Engineer: The target is argininosuccinate lyase from Xanthomonadales, possibly just one domain of it.

Target sequence: MRTVLLALSLFALPAVSHAYSFTITNSSSSRITGVEVSEDGRSWGYFDIGRGIPAGTSTEVVWDSSTDDSGCEWQVRATFADESVSDPTSFDFCEEDLEIEFDD

Starting nanobody, numbered sequentially along the chain: QVQLVESGGGSVQAGGSLRLSCVASGDISSIYFVGWFRQAPGKEREGVAALDIPSGLKYYADSVKGRFTVSLDNAKNTVYLQMNSLKPEDTALYYCAASDDDGYIDLDDSEFDYWGQGTQVTVSA

The two are predicted to dock like this:
């Protein structure tokens, strides 16, 4: 009868995934020795932070490519050289220029 | 056995840019961590930026993040510090430093084994 099929350019929207990287700022007085991330609060993975993040510095942290099809919301916690551990806190990692600051 | 030679210092007006270079020579195969420090007159020497060579991770003091960028040119054994949006507070003698320690390291001048002689940066209002 009528077959007006508009060519929809709706496929420009990619599957939402975390950004390539984010920034960690260590505003504490202790070196960060580990940064862990969890989607479900039970299974935890580690970011590669080399030899840690010195107190009073910021660094860019890069997601492992094995997580490219993962979601946006992850809990993060940090372990410090004084053996303290931050409380897990959720962040939206699909946000461009995300900065996570630790201050204890 | 490691030699570090800084260059690229000078005088600029506030808002200007400078690029510092640090050429490394000698037994550099065991260098794991390189950094930039600065000392203003009457102040303690402070860490500005650093690079962990194995991981490629870069670290910045809060006072310079977003304005300074550290980078490495492996072909030239040269570490750079690109300094943008310079402020009078950035006026200091800038040092390149390196560590052959393969453990955890703080951005503290006592943790670095090798030092250059420094290059002066002066930022006028």
């Amino acid at each position: 009868m009528r077959t007006v099929l508009l060519a929809l350019s709706l496929f420009a929207l990619p599957a939402v995934s975390h950004a390539y990287s984010f920034t960690i700022t260590n505003s504490s007085s202790s070196r960060i020795t580990g940064v862990e991330v969890s989607e479900d609060g039970r299974s935890w993975g580690y970011f590669d932070i080399g030899r840690g993040i010195p107190a009073g510095t910021s660094t860019e942290v890069v997601w492992d490519s094995s997580t490219d099809d993962s979601g946006c919301e992850w809990q993060v916690r940090a372990t410090f050289a004084d053996e303290s551990v931050s409380d897990p806190t959720s962040f939206d990692f699909c946000e461009e220029d995300l900065e996570i600051e630790f201050d204890d | 056995q490691v030699q570090l030679v800084e260059s690229g210092g000078g005088s600029v007006q506030a808002g200007g840019s400078l690029r510092l270079s640090c050429v490394a020579s000698g037994d550099i195969s065991s260098i794991y961590f390189v950094g930039w420090f600065r000392q203003a007159p009457g102040k303690e020497r402070e860490g500005v930026a650093a690079l962990d060579i194995p991981s490629g991770l870069k670290y910045y003091a809060d006072s310079v993040k977003g304005r300074f960028t550290v980078s490495l040119d492996n072909a030239k054994n040269t570490v750079y510090l690109q300094m943008n949006s310079l402020k009078p507070e950035d006026t200091a003698l800038y040092y390149c430093a390196a560590s052959d320690d393969d453990g955890y390291i703080d951005l503290d001048d006592s943790e670095f084994d090798y030092w250059g002689q420094g290059t002066q940066v002066t930022v006028s209002a």

Analyst: Every structure and binding outcome here is a model's prediction, not a measurement.

Engineer: The first step changes the binder's serine 55 to glycine, leucine 57 to valine, tyrosine 59 to tryptophan and tyrosine 104 to isoleucine. What happens?

Analyst: Predicted affinity decreases, and no reliable pose emerges. In the parent sequence, CDR2's Ser55 only grazes the target, Leu57 rests on target Ile49, and Tyr59 covers target Gly52, Ile53, Pro54, Thr57 and Thr59. CDR3's Tyr104 lies against target Arg31, Arg51 and Gly52. Reshaping so much may spoil the fit.

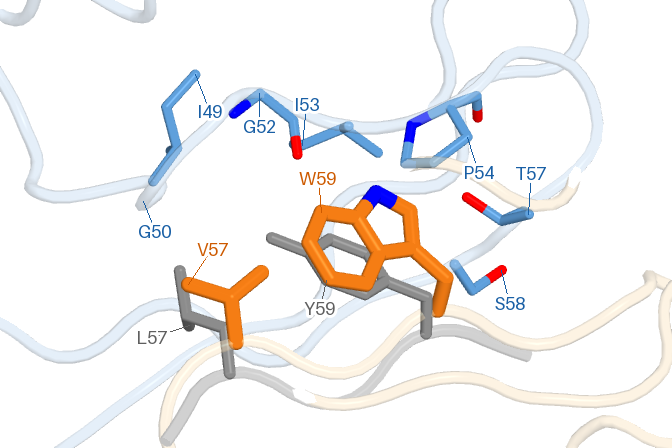
Tyrosine 59 to tryptophan and leucine 57 to valine, overlaid on the parent pose near target Ile49 and Pro54, with old side chains gray, new ones orange and target residues blue. Each close-up shows one of several predicted models, with close polar atoms joined by dashes; the text counts only contacts that most of the models share.

Engineer: What about tyrosine 59 to phenylalanine alone?

Analyst: This is a better predicted binder and becomes the parent sequence. Removing the hydroxyl gives up hydrogen bonds to the backbone of target Ile49 and Gly52, but the ring keeps its packing. Perhaps those bonds did not repay the cost of taking a polar group out of water.

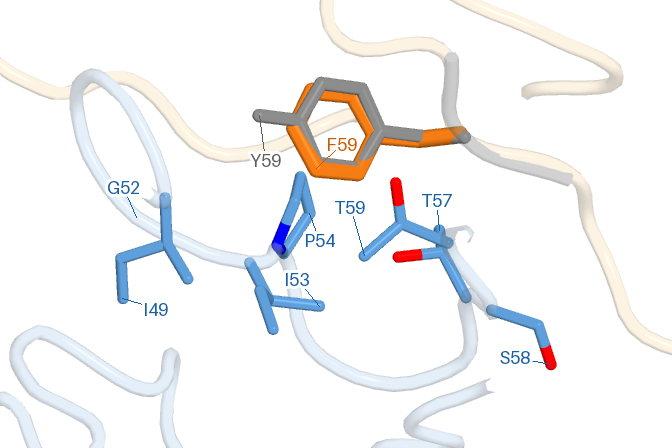
Tyrosine 59 to phenylalanine beside target Gly52, Ile53 and Pro54.

Engineer: And phenylalanine 59 to valine with aspartate 102 to serine?

Analyst: The predicted effect is strongly negative, leaving the pose uncertain. Valine probably cannot cover the ring's patch, although the change at CDR3's Asp102, which makes a backbone hydrogen bond to target Arg51, may also contribute.

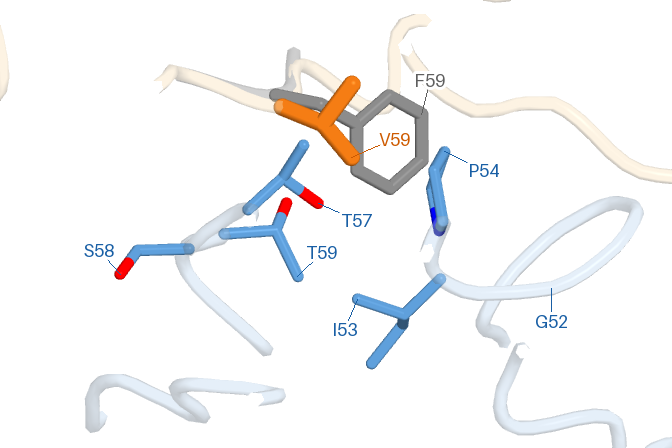
Phenylalanine 59 to valine, overlaid on the parent pose near target Ile53 and Pro54.

Engineer: Next come aspartate 52 to glutamate, serine 55 to aspartate, tyrosine 104 to asparagine and aspartate 106 to glycine.

Analyst: Predicted affinity decreases sharply, with no dependable pose. CDR2's Asp52 had a salt bridge to target Arg51, CDR3's Asp106 had one to target Arg31, and Tyr104 touched both arginines. Glycine cannot form such a bridge, and asparagine offers less packing surface than a ring.

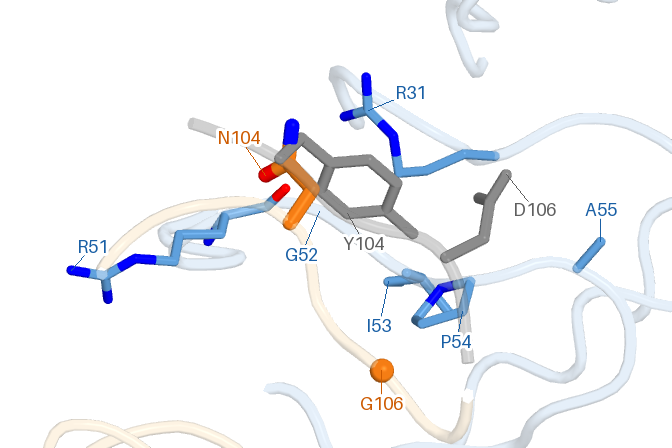
Tyrosine 104 to asparagine and aspartate 106 to glycine near target Arg31 and Arg51.

Engineer: How do aspartate 52 to threonine and leucine 57 to asparagine fare?

Analyst: They give a much poorer predicted binder that cannot be placed confidently. Threonine removes a charge paired with target Arg51, while asparagine sets a polar amide against the hydrophobic target Ile49. Either could be costly.

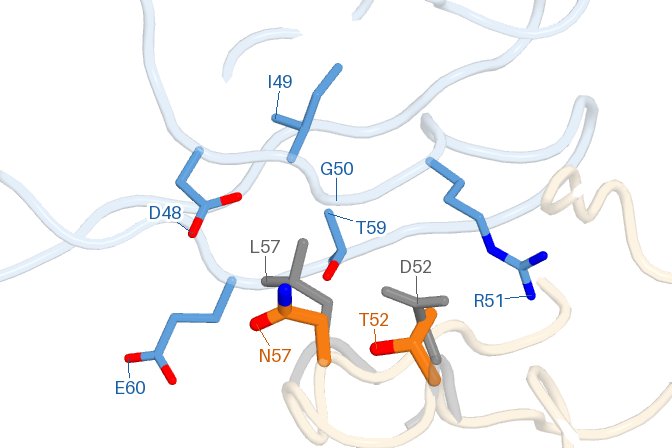
Leucine 57 to asparagine and aspartate 52 to threonine, overlaid on the parent pose near target Ile49 and Arg51.

Engineer: Take phenylalanine 33 to methionine, leucine 57 to tyrosine, aspartate 102 to valine and aspartate 106 to glycine.

Analyst: There is a large decrease in predicted affinity, and the pose is unresolved. CDR1's Phe33 only brushed target Arg51 and Pro54. Tyrosine may be too bulky beside target Ile49, and losing two acids could weaken attraction to the target's arginines.

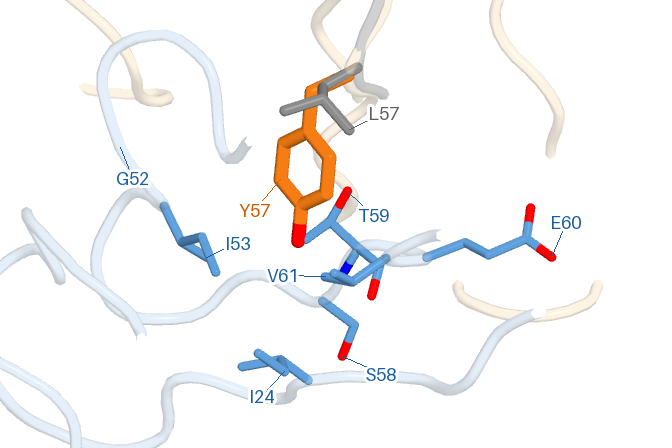
Leucine 57 to tyrosine, overlaid on the parent pose near target Thr59, Glu60 and Val61.

Engineer: What of phenylalanine 33 to tyrosine, serine 55 to tyrosine, phenylalanine 59 to methionine and glycine 103 to tryptophan?

Analyst: The predicted effect is heavily negative, with no trustworthy pose. The binder loses its flat ring at 59 and gains bulk elsewhere. CDR3's Gly103 had a backbone hydrogen bond to target Arg51, an approach that tryptophan might obstruct.

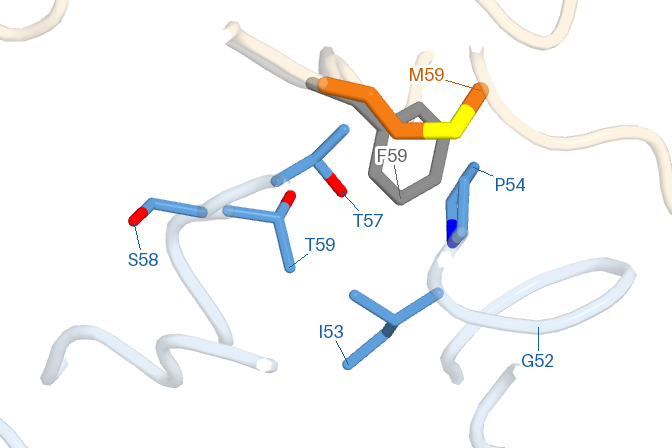
Phenylalanine 59 to methionine, overlaid on the parent pose near target Ile53 and Pro54.

Engineer: Now phenylalanine 33 to isoleucine, leucine 57 to arginine, aspartate 102 to phenylalanine and glycine 103 to alanine.

Analyst: This is a far poorer predicted binder, again without a settled pose. Arginine brings charge to a hydrophobic contact with target Ile49, and the CDR3 replacements could distort the backbone that holds target Arg51. Their shares cannot be separated.

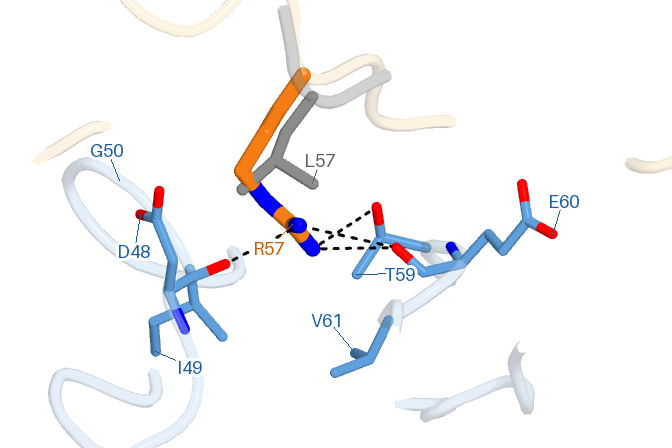
Leucine 57 to arginine near target Asp48, Ile49 and Glu60.

Engineer: Suppose we pair phenylalanine 59 to tyrosine with aspartate 102 to tyrosine.

Analyst: Predicted affinity decreases. Tyr59 regains its hydrogen bond to the backbone of target Gly52, and Tyr102 keeps the backbone bond to target Arg51, but the binder's Gly103 loses its own. The result fits the earlier preference for phenylalanine, without isolating it.

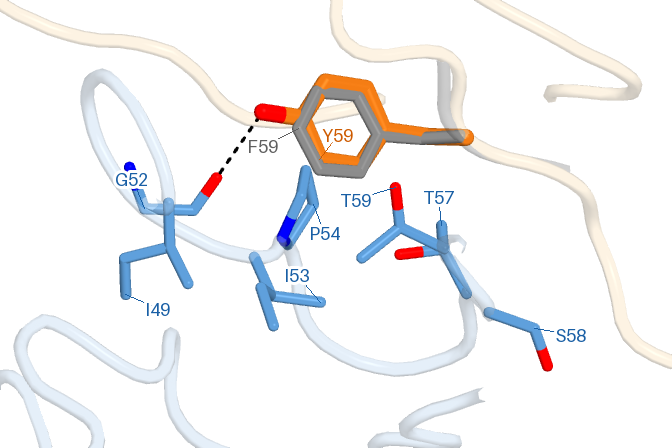
Phenylalanine 59 to tyrosine beside target Gly52, Ile53 and Pro54.

Engineer: What does aspartate 101 to asparagine do?

Analyst: Predicted affinity is essentially unchanged, so the parent sequence stays. This CDR3 residue still hydrogen-bonds to target Arg51 through its backbone, which may explain why its charge is dispensable. CDR1's Tyr32 gains packing against that arginine, with no evident benefit.

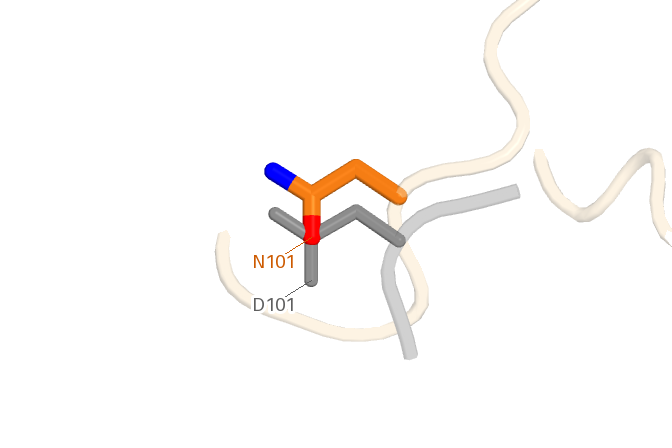
Aspartate 101 to asparagine, with no target residue close enough to be drawn.

Engineer: And aspartate 52 to glutamine with tyrosine 104 to glutamate?

Analyst: The predicted effect is strongly negative, and the binder has no clear placement. Glutamine cannot keep the salt bridge to target Arg51. Glutamate might seem suited to the target's arginines, but it sacrifices the ring that lay against them.

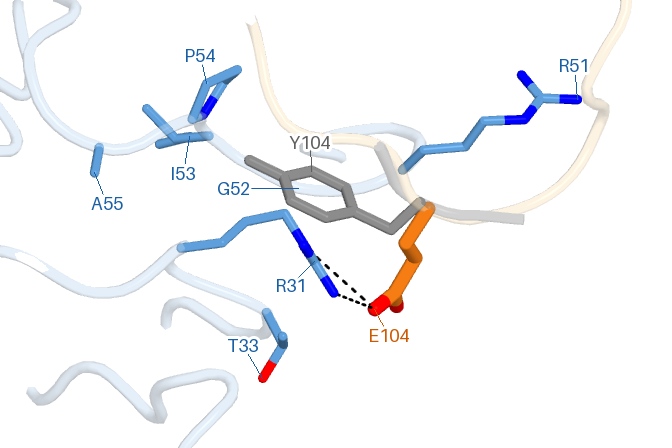
Tyrosine 104 to glutamate near target Arg31 and Arg51.

Engineer: Consider tyrosine 32 to phenylalanine and phenylalanine 59 to leucine.

Analyst: A much poorer predicted binder results, with its pose in doubt. Tyr32 made only light contact with target Arg51, so the likelier cause is at 59, where branched leucine may not match a ring's coverage around target Pro54.

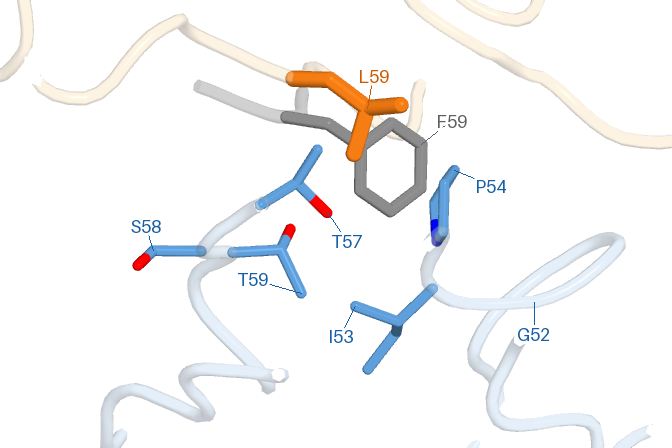
Phenylalanine 59 to leucine near target Ile53, Pro54 and Thr57.

Engineer: How about leucine 57 to valine, phenylalanine 59 to leucine, glycine 103 to serine and aspartate 106 to tyrosine?

Analyst: Predicted affinity decreases steeply, and no convincing pose appears. Both CDR2 packing residues shrink, the glycine bonded to target Arg51 gains a side chain, and the charge facing target Arg31 disappears. Any of these could matter.

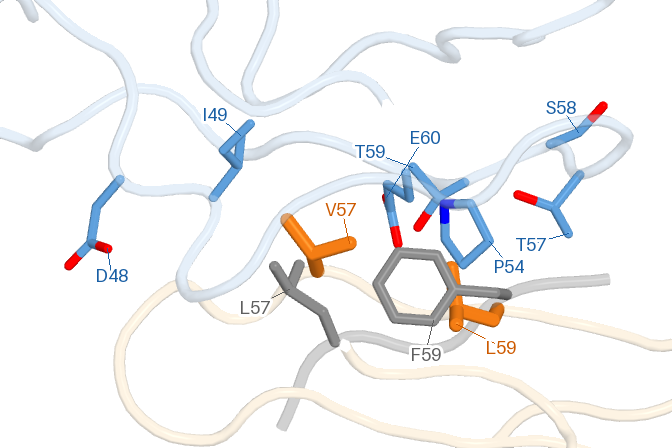
Phenylalanine 59 to leucine and leucine 57 to valine near target Ile49, Pro54 and Thr59.

Engineer: What does aspartate 52 to threonine do by itself?

Analyst: Its predicted effect is large and negative, and the pose becomes unreliable. This isolates Asp52 as important. The lost salt bridge to target Arg51 is a plausible reason, though aspartate could also support the loop's shape.

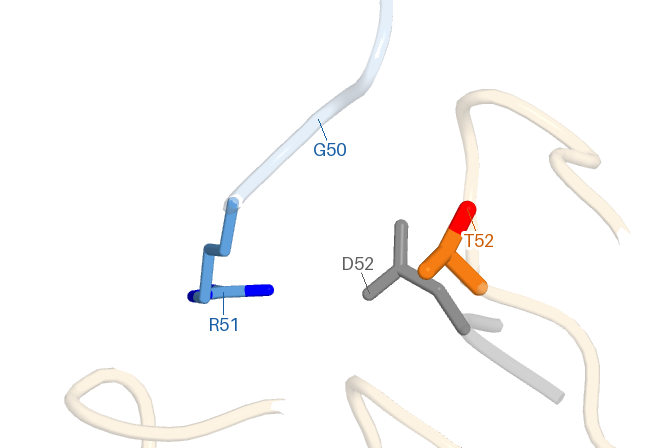
Aspartate 52 to threonine near target Gly50 and Arg51.

Engineer: Next are proline 54 to glutamate and lysine 58 to tyrosine, both in CDR2.

Analyst: Predicted affinity increases, and both enter the parent sequence. The binder's Pro54 had no stable contact, whereas Glu54 lies against target Arg51 and forms a salt bridge with it. Tyr58 keeps lysine's backbone hydrogen bond to target Thr59. Around target Arg51, Tyr32 gains packing and Asp52 gains a hydrogen bond to the arginine's backbone, while Gly103 loses its bond. The added charge pair is an appealing explanation, but neither replacement appears alone.

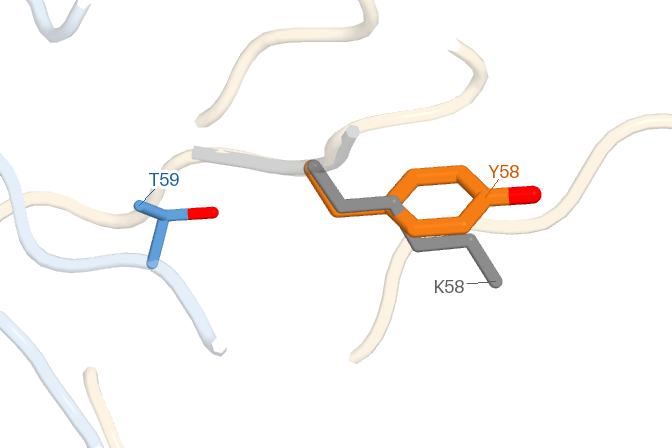
Lysine 58 to tyrosine beside target Thr59.

Engineer: Then tyrosine 32 to tryptophan, serine 99 to alanine, isoleucine 105 to valine and aspartate 108 to serine?

Analyst: This is a better predicted binder, and all four carry forward. Trp32 keeps the packing on target Arg51. In CDR3, Ile105 only skimmed target Arg31 and Pro54, while Val105 nestles against both, plus target Arg51 and Gly52. Positions 99 and 108 make no lasting contact before or after.

The binder's Leu107 also gains packing on target Pro54, while Phe33 loses its packing on target Arg51 and Asp52 loses both its bonds to that arginine. Smaller valine may let CDR3 sit closer, but the credit belongs to the group.

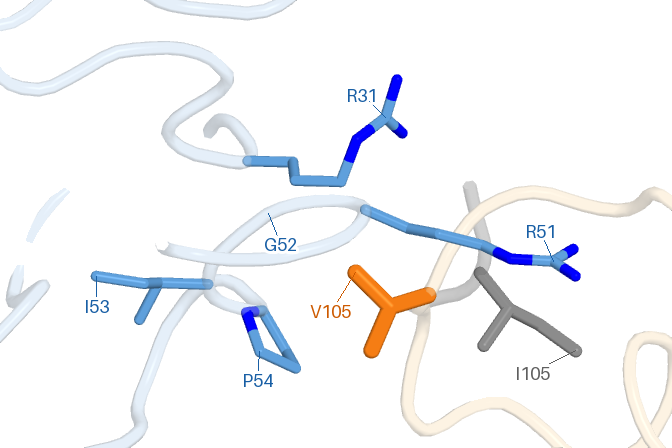
Isoleucine 105 to valine among target Arg31, Arg51, Gly52 and Pro54.

Engineer: What about leucine 57 to methionine?

Analyst: Predicted affinity decreases greatly. Methionine still touches target Ile49 and adds target Thr59, so the contacts do not explain the drop.

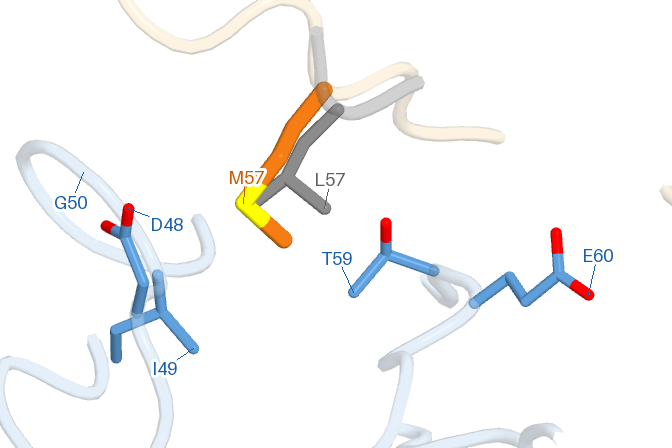
Leucine 57 to methionine near target Ile49 and Thr59.

Engineer: And aspartate 52 to threonine in the present parent sequence?

Analyst: It makes a far poorer predicted binder. Asp52 now only brushes target Gly50 and Arg51. Thr52 has no persistent contact, and the binder's Leu107 loses its packing on target Pro54. With the salt bridge already gone, aspartate may matter for loop shape or for general attraction to the arginine.

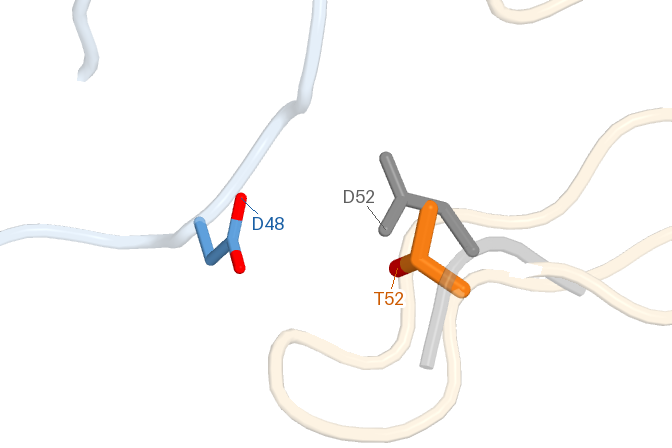
Aspartate 52 to threonine near target Asp48, with the old binder overlaid on the new pose.

Engineer: Which design comes out best overall?

Analyst: The one carrying Trp32, Glu54, Tyr58, Phe59, Ala99, Val105 and Ser108. It is a far better predicted binder than the start, with a confidently modelled interface.

Final sequence: QVQLVESGGGSVQAGGSLRLSCVASGDISSIWFVGWFRQAPGKEREGVAALDIESGLYFYADSVKGRFTVSLDNAKNTVYLQMNSLKPEDTALYYCAAADDDGYVDLSDSEFDYWGQGTQVTVSA

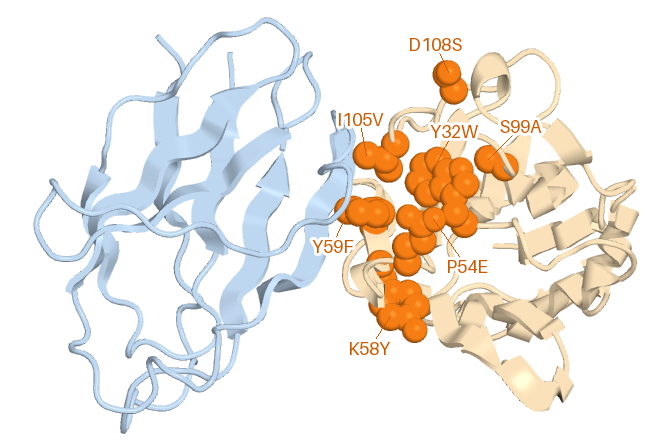
The whole final complex, with the target pale blue, the binder pale orange and side chains that differ from the start as orange spheres.

Engineer: So what does this target want from a binder?

Analyst: The predictions favor surrounding target Arg51 with an acid at binder position 54, an aromatic ring at 32, and backbone hydrogen bonds from 101 and 103. They favor phenylalanine at 59 over target Ile53, Pro54, Thr57 and Thr59, and leucine at 57 against target Ile49. In CDR3, compact Val105 and Leu107 supply hydrophobic packing around target Pro54, while Tyr104 meets target Arg31.

The binder's Tyr58 and framework Tyr60 make backbone hydrogen bonds to target Thr59 and Ser58, respectively. Framework Lys65 hydrogen-bonds to target Thr25 and Ser58 and forms a salt bridge with target Glu99.

The predictions favor keeping Asp52 despite its light contact, and tolerate asparagine at 101. The clearest things to avoid are threonine at 52, methionine at 57 and a hydroxyl on the ring at 59. Nonaromatic residues at 59 and replacements at 102, 103, 104 or 106 also fare poorly, though that evidence comes only from combined changes.